# Shaping a nanobody against Bartonella single-stranded DNA-binding protein

Target, Bartonella single-stranded DNA-binding protein: MLNKVTLIGYLGADPEGKMMPSGAEIVNFQLATSQSYTDKETHQKIKKTEWHSVVIFNPQLAKIALQYLNKGSKIYLEGQLQTRKWQDKKGQDHSTTEIILPQYKSK

Starting nanobody, numbered straight along the chain: QVQLVESGGGLVQAGDSLRLSCAASGRTDDIFAMGWFRQAPGKERERVASIYLYFDFTDYADSVKGRFTISRDNAKRTLYLQMNTLKPEDTAVYYCAADDFYRESYWGQGTQVTVSS

Computed backbone of the complex, before any changes:
Amino acid sequence: MLNKVTLIGYLGADPEGKMMPSGAEIVNFQLATSQSYTDKETHQKIKKTEWHSVVIFNPQLAKIALQYLNKGSKIYLEGQLQTRKWQDKKGQDHSTTEIILPQYKSK
Amino acid sequence: QVQLVESGGGLVQAGDSLRLSCAASGRTDDIFAMGWFRQAPGKERERVASIYLYFDFTDYADSVKGRFTISRDNAKRTLYLQMNTLKPEDTAVYYCAADDFYRESYWGQGTQVTVSS
């Protein structure tokens, strides 16, 4: 089975760190990717943007992201899709699909 | 789900060594990091040492650097904390913690370490 995602895009905001109970720090950010094409009927250029939730579990990459990335940074990443389920304070179930970077070495 | 069970705590004298163990069972394949925390009476919980299981990366609190060593036996799914040159200020309940790639966290029940002068 294969689960691989490759993206080149721009950060929508500064990366955010979260300290986990083990003492590990993970890093989250939103990544924008865009496509442009010309509408054949109107001949207008159209830009479509997709937002991706990214989570870094690799400690070396997490440190680099916190130190060097900010809103507007352009990056290349390889990761995998993962959907986690969680329940809010009202007991409602939610599913969130993220791109995780579990094993990447630092650049 | 993951269960963590600490052992190895006890009463020792200053200068002694002690080795804590944390046995992990259940669905442990998804754990990416484990660590040890401690909490003394009336104080906030303090990180002691952390280990990333797939990146050969460890980190220590300044107060224990050079004295404590975190390690793991992958075959036995056991996390260790070797505590050397113990001091009275190391007295605390020590907890094992683990985090998985699905952002689930697991704690042990804790093991008491008491260091007398």
């Amino acid at each position: 089975m294969l689960n691989k995602v490759t993206l080149i895009g721009y950060l929508g905001a500064d990366p955010e760190g979260k300290m986990m109970p083990s003492g590990a720090e993970i890093v989250n950010f939103q990544l924008a990717t865009s496509q442009s094409y010309t509408d054949k009927e109107t001949h207008q250029k159209i830009k479509k943007t997709e937002w991706h939730s990214v989570v870094i579990f690799n400690p070396q990459l997490a440190k680099i992201a916190l130190q060097y990335l900010n809103k507007g940074s352009k990056i290349y990443l390889e990761g995998q899709l993962q959907t986690r389920k969680w329940q809010d304070k009202k007991g409602q179930d939610h599913s969130t699909t993220e791109i995780i970077l579990p094993q990447y070495k630092s650049k | 789900q993951v269960q963590l069970v600490e052992s190895g705590g006890g009463l020792v004298q200053a200068g002694d060594s002690l080795r804590l163990s944390c046995a992990a069972s259940g669905r442990t394949d998804d754990i990416f990091a484990m660590g040890w925390f401690r909490q003394a009476p009336g104080k906030e919980r303090e990180r002691v040492a952390s280990i990333y299981l797939y990146f050969d990366f460890t980190d220590y609190a300044d107060s224990v650097k050079g004295r404590f060593t975190i390690s793991r036996d992958n075959a036995k799914r056991t996390l260790y904390l070797q505590m050397n040159t113990l001091k009275p200020e190391d007295t605390a309940v020590y907890y094992c913690a683990a985090d998985d790639f699905y952002r689930e966290s697991y704690w042990g029940q804790g093991t008491q370490v008491t260091v007398s002068s």

Every structure and every change in binding described here comes from computer prediction, with nothing measured in the lab.

## CDR3 and the target loop at S22

What happens when the nanobody takes D99I and S105D together? In CDR3, D99 lies against target M20, P21 and S22 and hydrogen-bonds to both the side chain and backbone of S22, while S105 rests on target P21. Predicted binding is weaker, and the starting sequence remains the working design. No reliable pose emerges, so the new contacts are unknown. Isoleucine cannot make the aspartate's hydrogen bonds, which may matter, but S105D could also contribute.

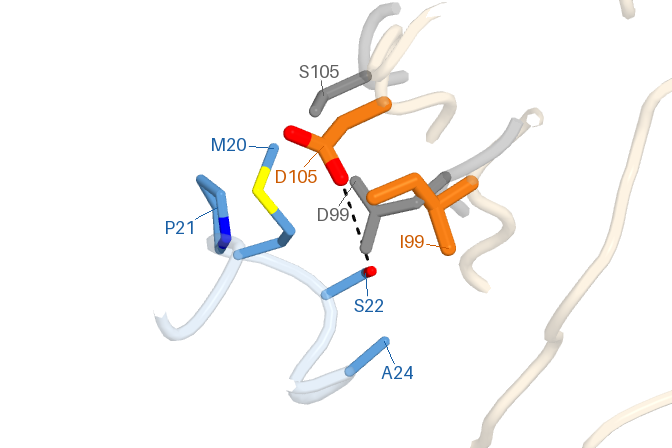
D99I and S105D near target M20, P21, S22 and A24, with old side chains in gray, new ones in orange and target residues in blue. These views use one predicted model apiece and draw its polar contacts as dashes; the discussion ignores those that don't recur across predictions.

## CDR2 and CDR3 around target P59 and Q103

How does the pair Y54E and F101Y fare? Y54 in CDR2 has no consistent contact with the target, and F101 in CDR3 sits against target F57 and P102. The design scores about level with the working design, and neither change is kept. E54 reaches target Q103 and Y104, while Y101 adds contact with Y104 and hydrogen bonds to target Q82 and Q103. These extra contacts do not explain the flat result.

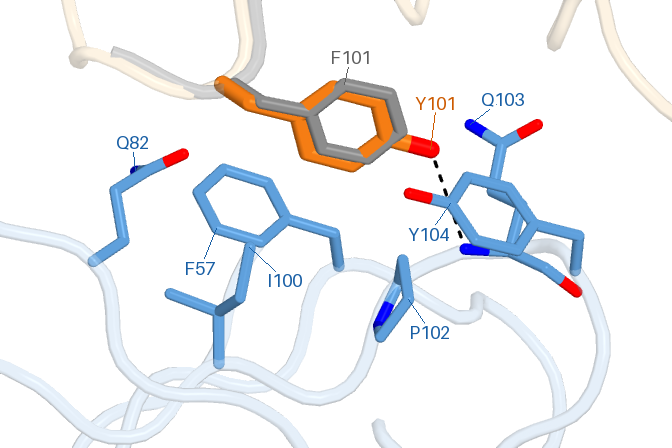
F101Y with target F57, Q82, P102, Q103 and Y104.

What if Y54E is paired with F55L? The nanobody's Y54 has no steady partner, while its CDR2 neighbor F55 touches target N58, P59 and Q103. Predicted binding is stronger, and this becomes the working design. E54 meets target Q103, L55 keeps P59 and Q103 but leaves N58, and the backbone of the nanobody's F101 gains a hydrogen bond to target Q82. Smaller side chains may let CDR2 settle more comfortably, though neither change can be credited alone.

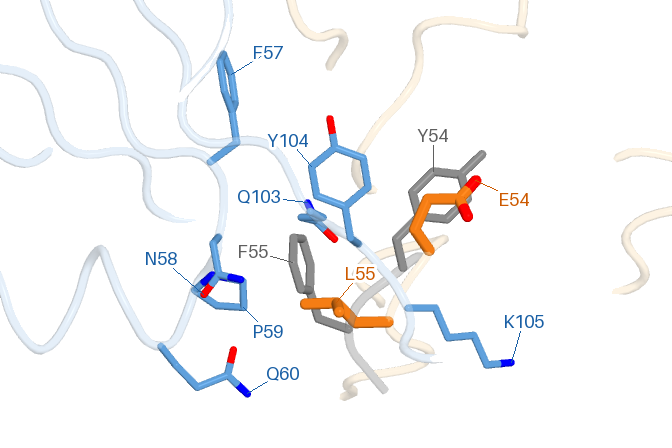
F55L and Y54E beside target N58, P59, Q103 and Y104.

Where do Y52F and L53F lead? Y52 in CDR2 nestles against target A24, P59 and Q103 and hydrogen-bonds to the backbone of target E25, whereas L53 only grazes Q103. This design scores far below the working design and is dropped. Its placement on the target is uncertain. Phenylalanine lacks the hydroxyl that bonds to E25, a plausible cost, but the added bulk at 53 may also interfere.

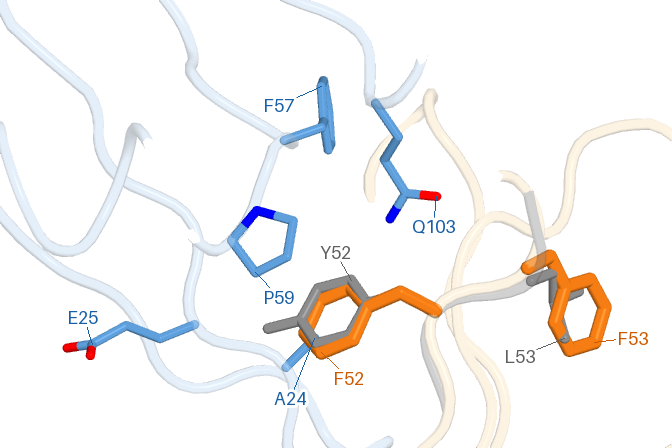
Y52F and L53F near target A24, E25, P59 and Q103.

And what of Y52K with S105H? These replace the CDR2 tyrosine that bonds to target E25 and the CDR3 serine beside target P21. Predicted binding is much weaker, so both are discarded. Again there is no trustworthy pose to inspect. A flexible, charged lysine probably substitutes poorly for a ring lying between target A24 and P59, although the histidine's share is unknown.

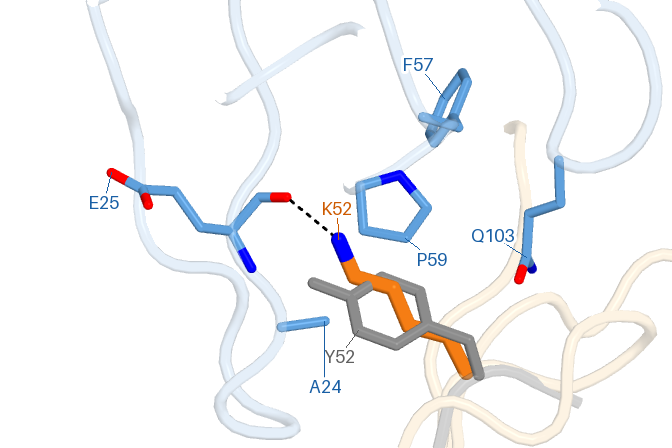
Y52K with target A24, E25, F57, P59 and Q103.

## The target surface from F57 to Y104

What does F101Y do as a single change, now that E54 and L55 are in place? The nanobody's F101 lies on target F57 and P102, and its backbone hydrogen-bonds to target Q82. The design scores above the working design and takes its place. Y101 keeps all these contacts and adds a hydrogen bond to the backbone of target Q103, so the hydroxyl is the likely source of the gain. The same change brought no net gain alongside Y54E when F55 was still present, suggesting that its value depends on its surroundings.

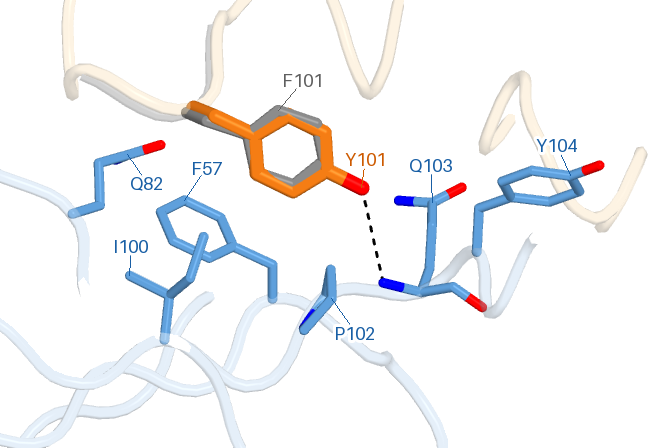
F101Y among target F57, Q82, I100, P102 and Q103.

How does Y101L compare? The tyrosine being replaced covers target F57 and P102 and hydrogen-bonds to target Q82 and Q103. With leucine, predicted binding is weaker, and Y101 stays. L101 retains F57 and the backbone bond to Q82 but loses P102 and the Q103 bond, and the nanobody's Y52 also loses touch with Q103. Hydrophobicity alone seems insufficient here, as the site appears to favor a ring's reach with a polar tip.

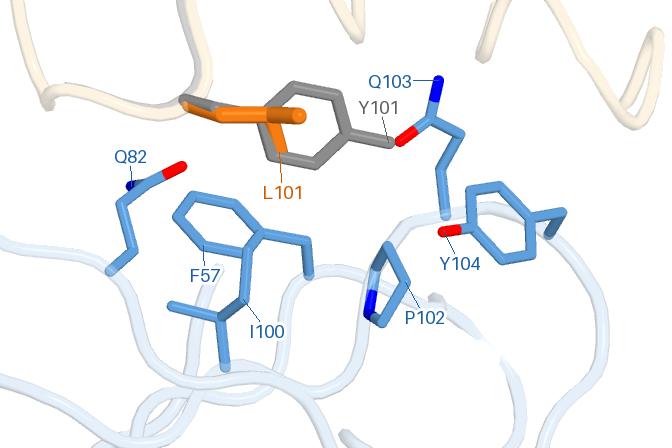
Y101L with target F57, Q82, P102 and Q103.

Does E54D make a difference? The nanobody's E54 leans on target Q103 and Y104 and hydrogen-bonds to Q103 through its own backbone. Predicted binding is essentially unchanged, and E54 is retained. The shorter aspartate keeps both interactions with Q103 but no longer reaches Y104, which suggests that this last contact contributes little.

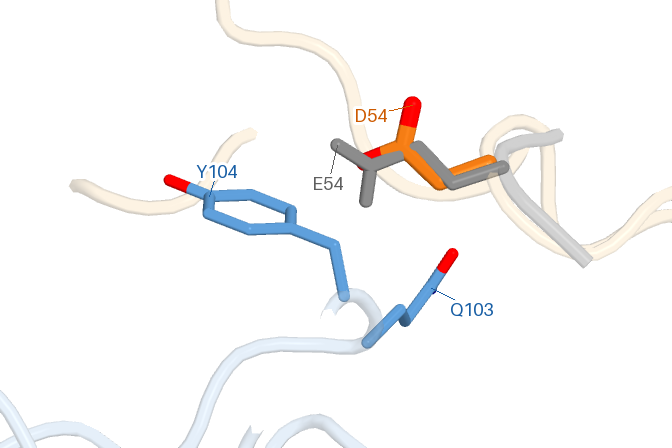
E54D next to target Q103 and Y104.

## The target strands and the loop at S22

What comes of combining Y101R and R103K in CDR3? Y101 rests on target F57 and P102 and bonds to target Q82 and Q103. R103 touches target V55 and R84 and forms a salt bridge with target E98, but its positive charge sits close to that of R84. The pair scores below the working design and is set aside. K103 preserves this arrangement and adds contacts with target I26 and N28, whereas R101 keeps only the backbone bond to Q82. Losing the ring is the likelier cause, in line with Y101L.

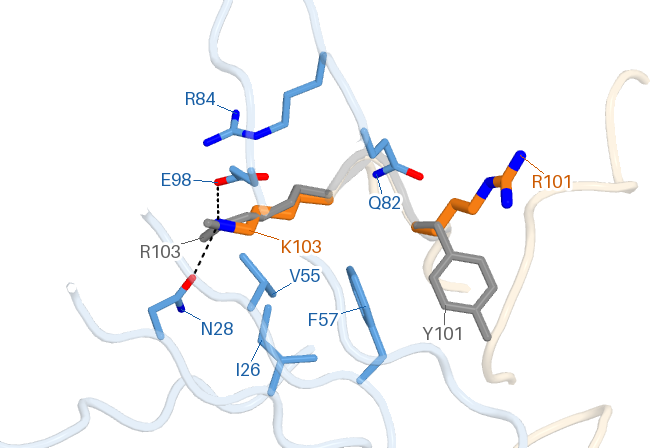
R103K and Y101R with target I26, N28, V55, F57, Q82, R84 and E98.

What happens when E54D is joined by D99I? E54 contacts target Q103 and Y104, and D99 touches target M20 and hydrogen-bonds to target S22. Predicted binding is far weaker, leaving the working design as it is. I99 touches M20 and S22 without the hydrogen bonds, and D54 lacks the backbone bond to Q103. The nanobody's R47 and S50 also lose contact with target G23. Since E54D alone made little difference, D99I is probably responsible, and this loop seems to need a polar partner.

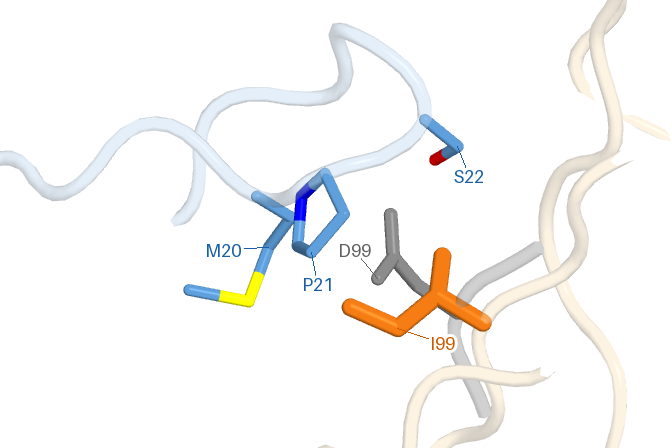
D99I beside target M20, P21 and S22.

How do M34R and R103Q fare together? M34 in CDR1 just brushes target S22, while R103 touches target V55, pairs with target E98 and lies near the like charge of target R84. Predicted binding is stronger, and both changes enter the working design. R34 is still only marginally in contact. The nanobody's new Q103 lies against target I26 and F57, and the backbone of its L55 gains a hydrogen bond to the target's own Q103. Relief from repulsion by R84 may outweigh the lost salt bridge, but the two changes are never tested apart.

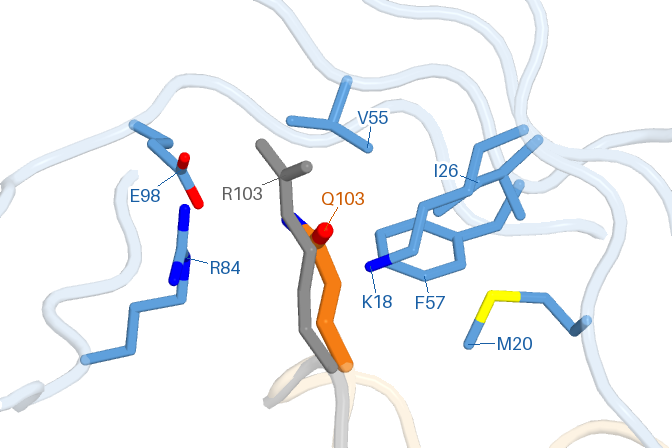
R103Q among target I26, V55, F57, R84 and E98.

## CDR1, CDR2 and CDR3 across the target face

What is the effect of G35Y with L55H? G35 in CDR1 has only a faint contact with target S22, and L55 sits against target P59 and Q103, with a backbone bond to the latter. The design scores far below the working design and goes no further. The prediction settles on no dependable pose. A tyrosine may not fit where glycine stood, or histidine may be too polar beside P59.

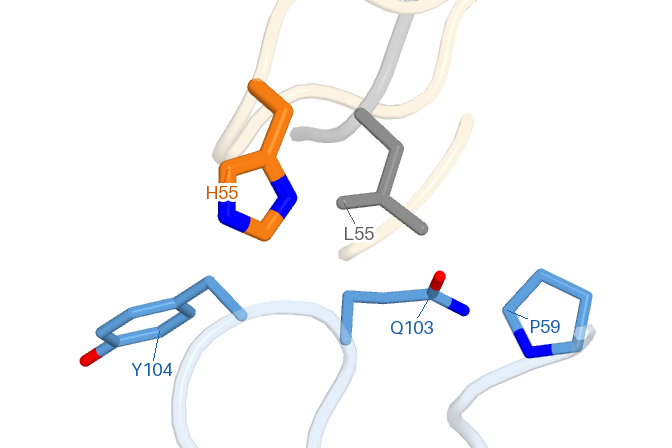
L55H near target P59, Q103 and Y104.

What does F32R do on its own? This CDR1 phenylalanine lies on a hydrophobic patch formed by target A24, I26 and F57, and its backbone bonds to target Q103. Predicted binding becomes much weaker, so F32 stays. R32 forms new hydrogen bonds to the F57 backbone and to target Q103 but gives up A24 and I26. The nanobody's E54 and L55 also lose their backbone bonds to target Q103. The new polar contacts apparently cannot make up for uncovering the patch and disturbing CDR2.

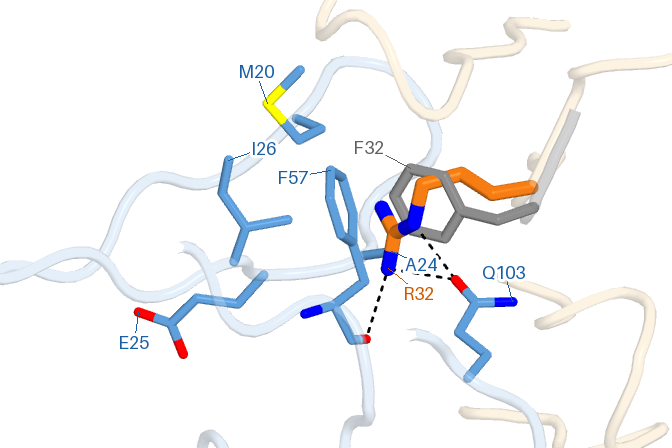
F32R with target A24, I26, F57 and Q103.

Where do S50N and E54L leave the design? In CDR2, S50 touches target G23 and hydrogen-bonds to the backbone of target S22, while E54 contacts target Y104 and makes a backbone bond to target Q103. It scores below the working design, and neither change is adopted. N50 still touches G23 and L54 still touches target Q103 and Y104, but both hydrogen bonds are gone. Either loss could account for the drop.

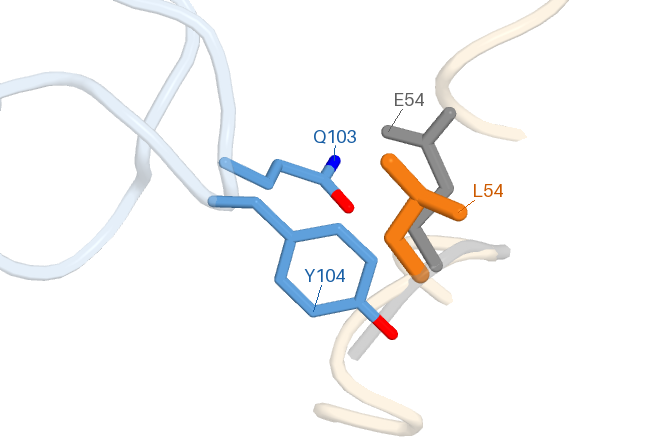
E54L beside target Q103 and Y104.

What about R34N with S50Q? The nanobody's R34 hardly meets target S22, whereas S50 bonds to that residue's backbone and rests on target G23. Predicted binding is far weaker, and the pair is dropped. N34 stays peripheral, while Q50 bonds to the backbone of G23 instead of S22. Elsewhere in the nanobody, R47 loses target G23, Y52 loses its bond to target E25, and L55 loses its bond to target Q103. The longer side chain at 50 may push CDR2 out of position, though R34N cannot be excluded.

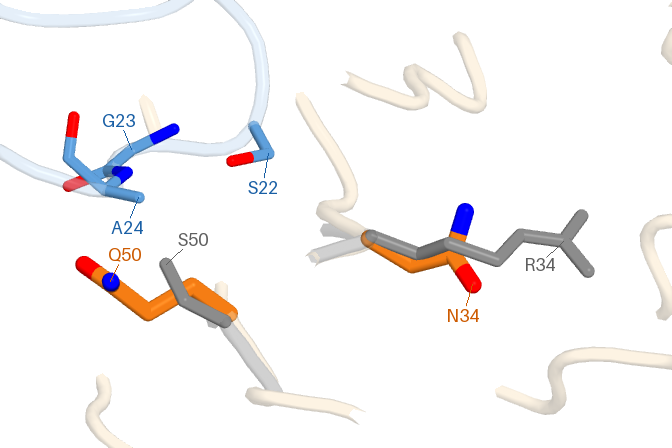
S50Q and R34N near target S22, G23 and A24.

What follows from Y52L and Y101S? Y52 touches target A24, P59 and Q103 and bonds to E25, while Y101 touches target F57 and P102 and bonds to Q82 and Q103. This design scores far below the working design, and both tyrosines remain. No convincing pose is found. Removing both rings probably costs too much contact surface and hydrogen bonding, consistent with the earlier designs that replace either tyrosine.

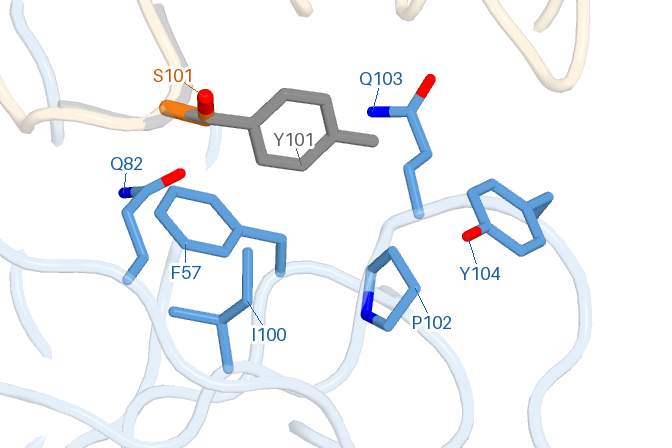
Y101S with target F57, Q82, P102 and Q103.

How does the nanobody respond to R34K and Y102P? R34 lightly touches target S22, and Y102 in CDR3 lies against target Q82 and R84. Predicted binding is much weaker, so neither is carried forward. The pose is too uncertain to read contacts from. Proline removes a ring and constrains the backbone next to Y101, making it a likelier cause than the conservative R34K, though this is not isolated.

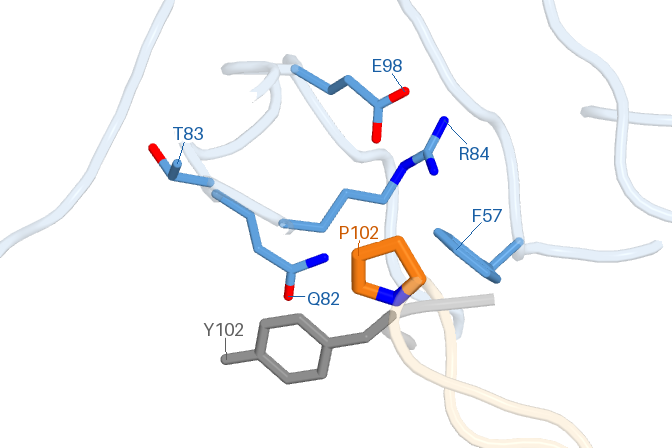
Y102P, laid onto the earlier design's pose, with target F57, Q82, T83, R84 and E98.

## The interface as a whole

The best design overall carries M34R, Y54E, F55L, F101Y and R103Q. It scores far above the starting nanobody, and its interface is predicted with confidence.

Its sequence is: QVQLVESGGGLVQAGDSLRLSCAASGRTDDIFARGWFRQAPGKERERVASIYLELDFTDYADSVKGRFTISRDNAKRTLYLQMNTLKPEDTAVYYCAADDYYQESYWGQGTQVTVSS

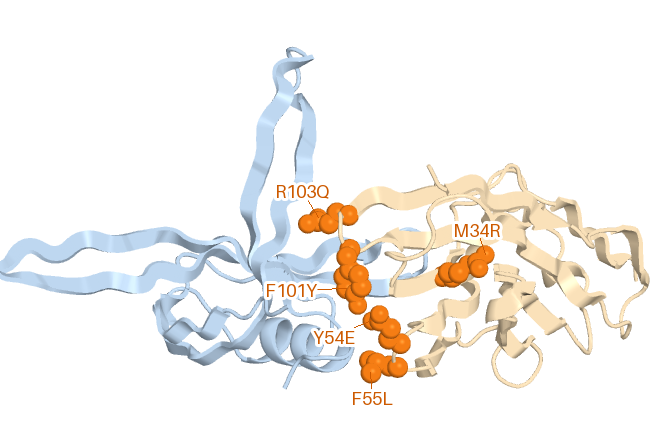
The whole final complex, with the target in pale blue, the nanobody in pale orange and the side chains that differ from the start as orange spheres.

So what does this target want from a binder? The predictions favor aromatic side chains on its hydrophobic surface: F32 over target A24, I26 and F57, Y52 against target P59, and Y101 on target F57 and P102. Both tyrosines also offer a hydroxyl to the target backbone, at E25 and Q103 respectively. At the target's S22 loop, the predictions favor short hydrogen-bonding side chains, namely S50 and D99.

With less certainty, because these changes come in pairs, they favor an acidic residue at nanobody position 54, leucine at 55 and a neutral glutamine at 103, away from the charge of target R84. The role of R34 remains unexplained, and Y102 seems worth keeping against target Q82 and R84.

The predictions argue against trading the rings at 32, 52 or 101 for charged or smaller side chains, and against a hydrophobic residue at 99. More tentatively, they discourage added bulk at 35 or 50 and proline at 102.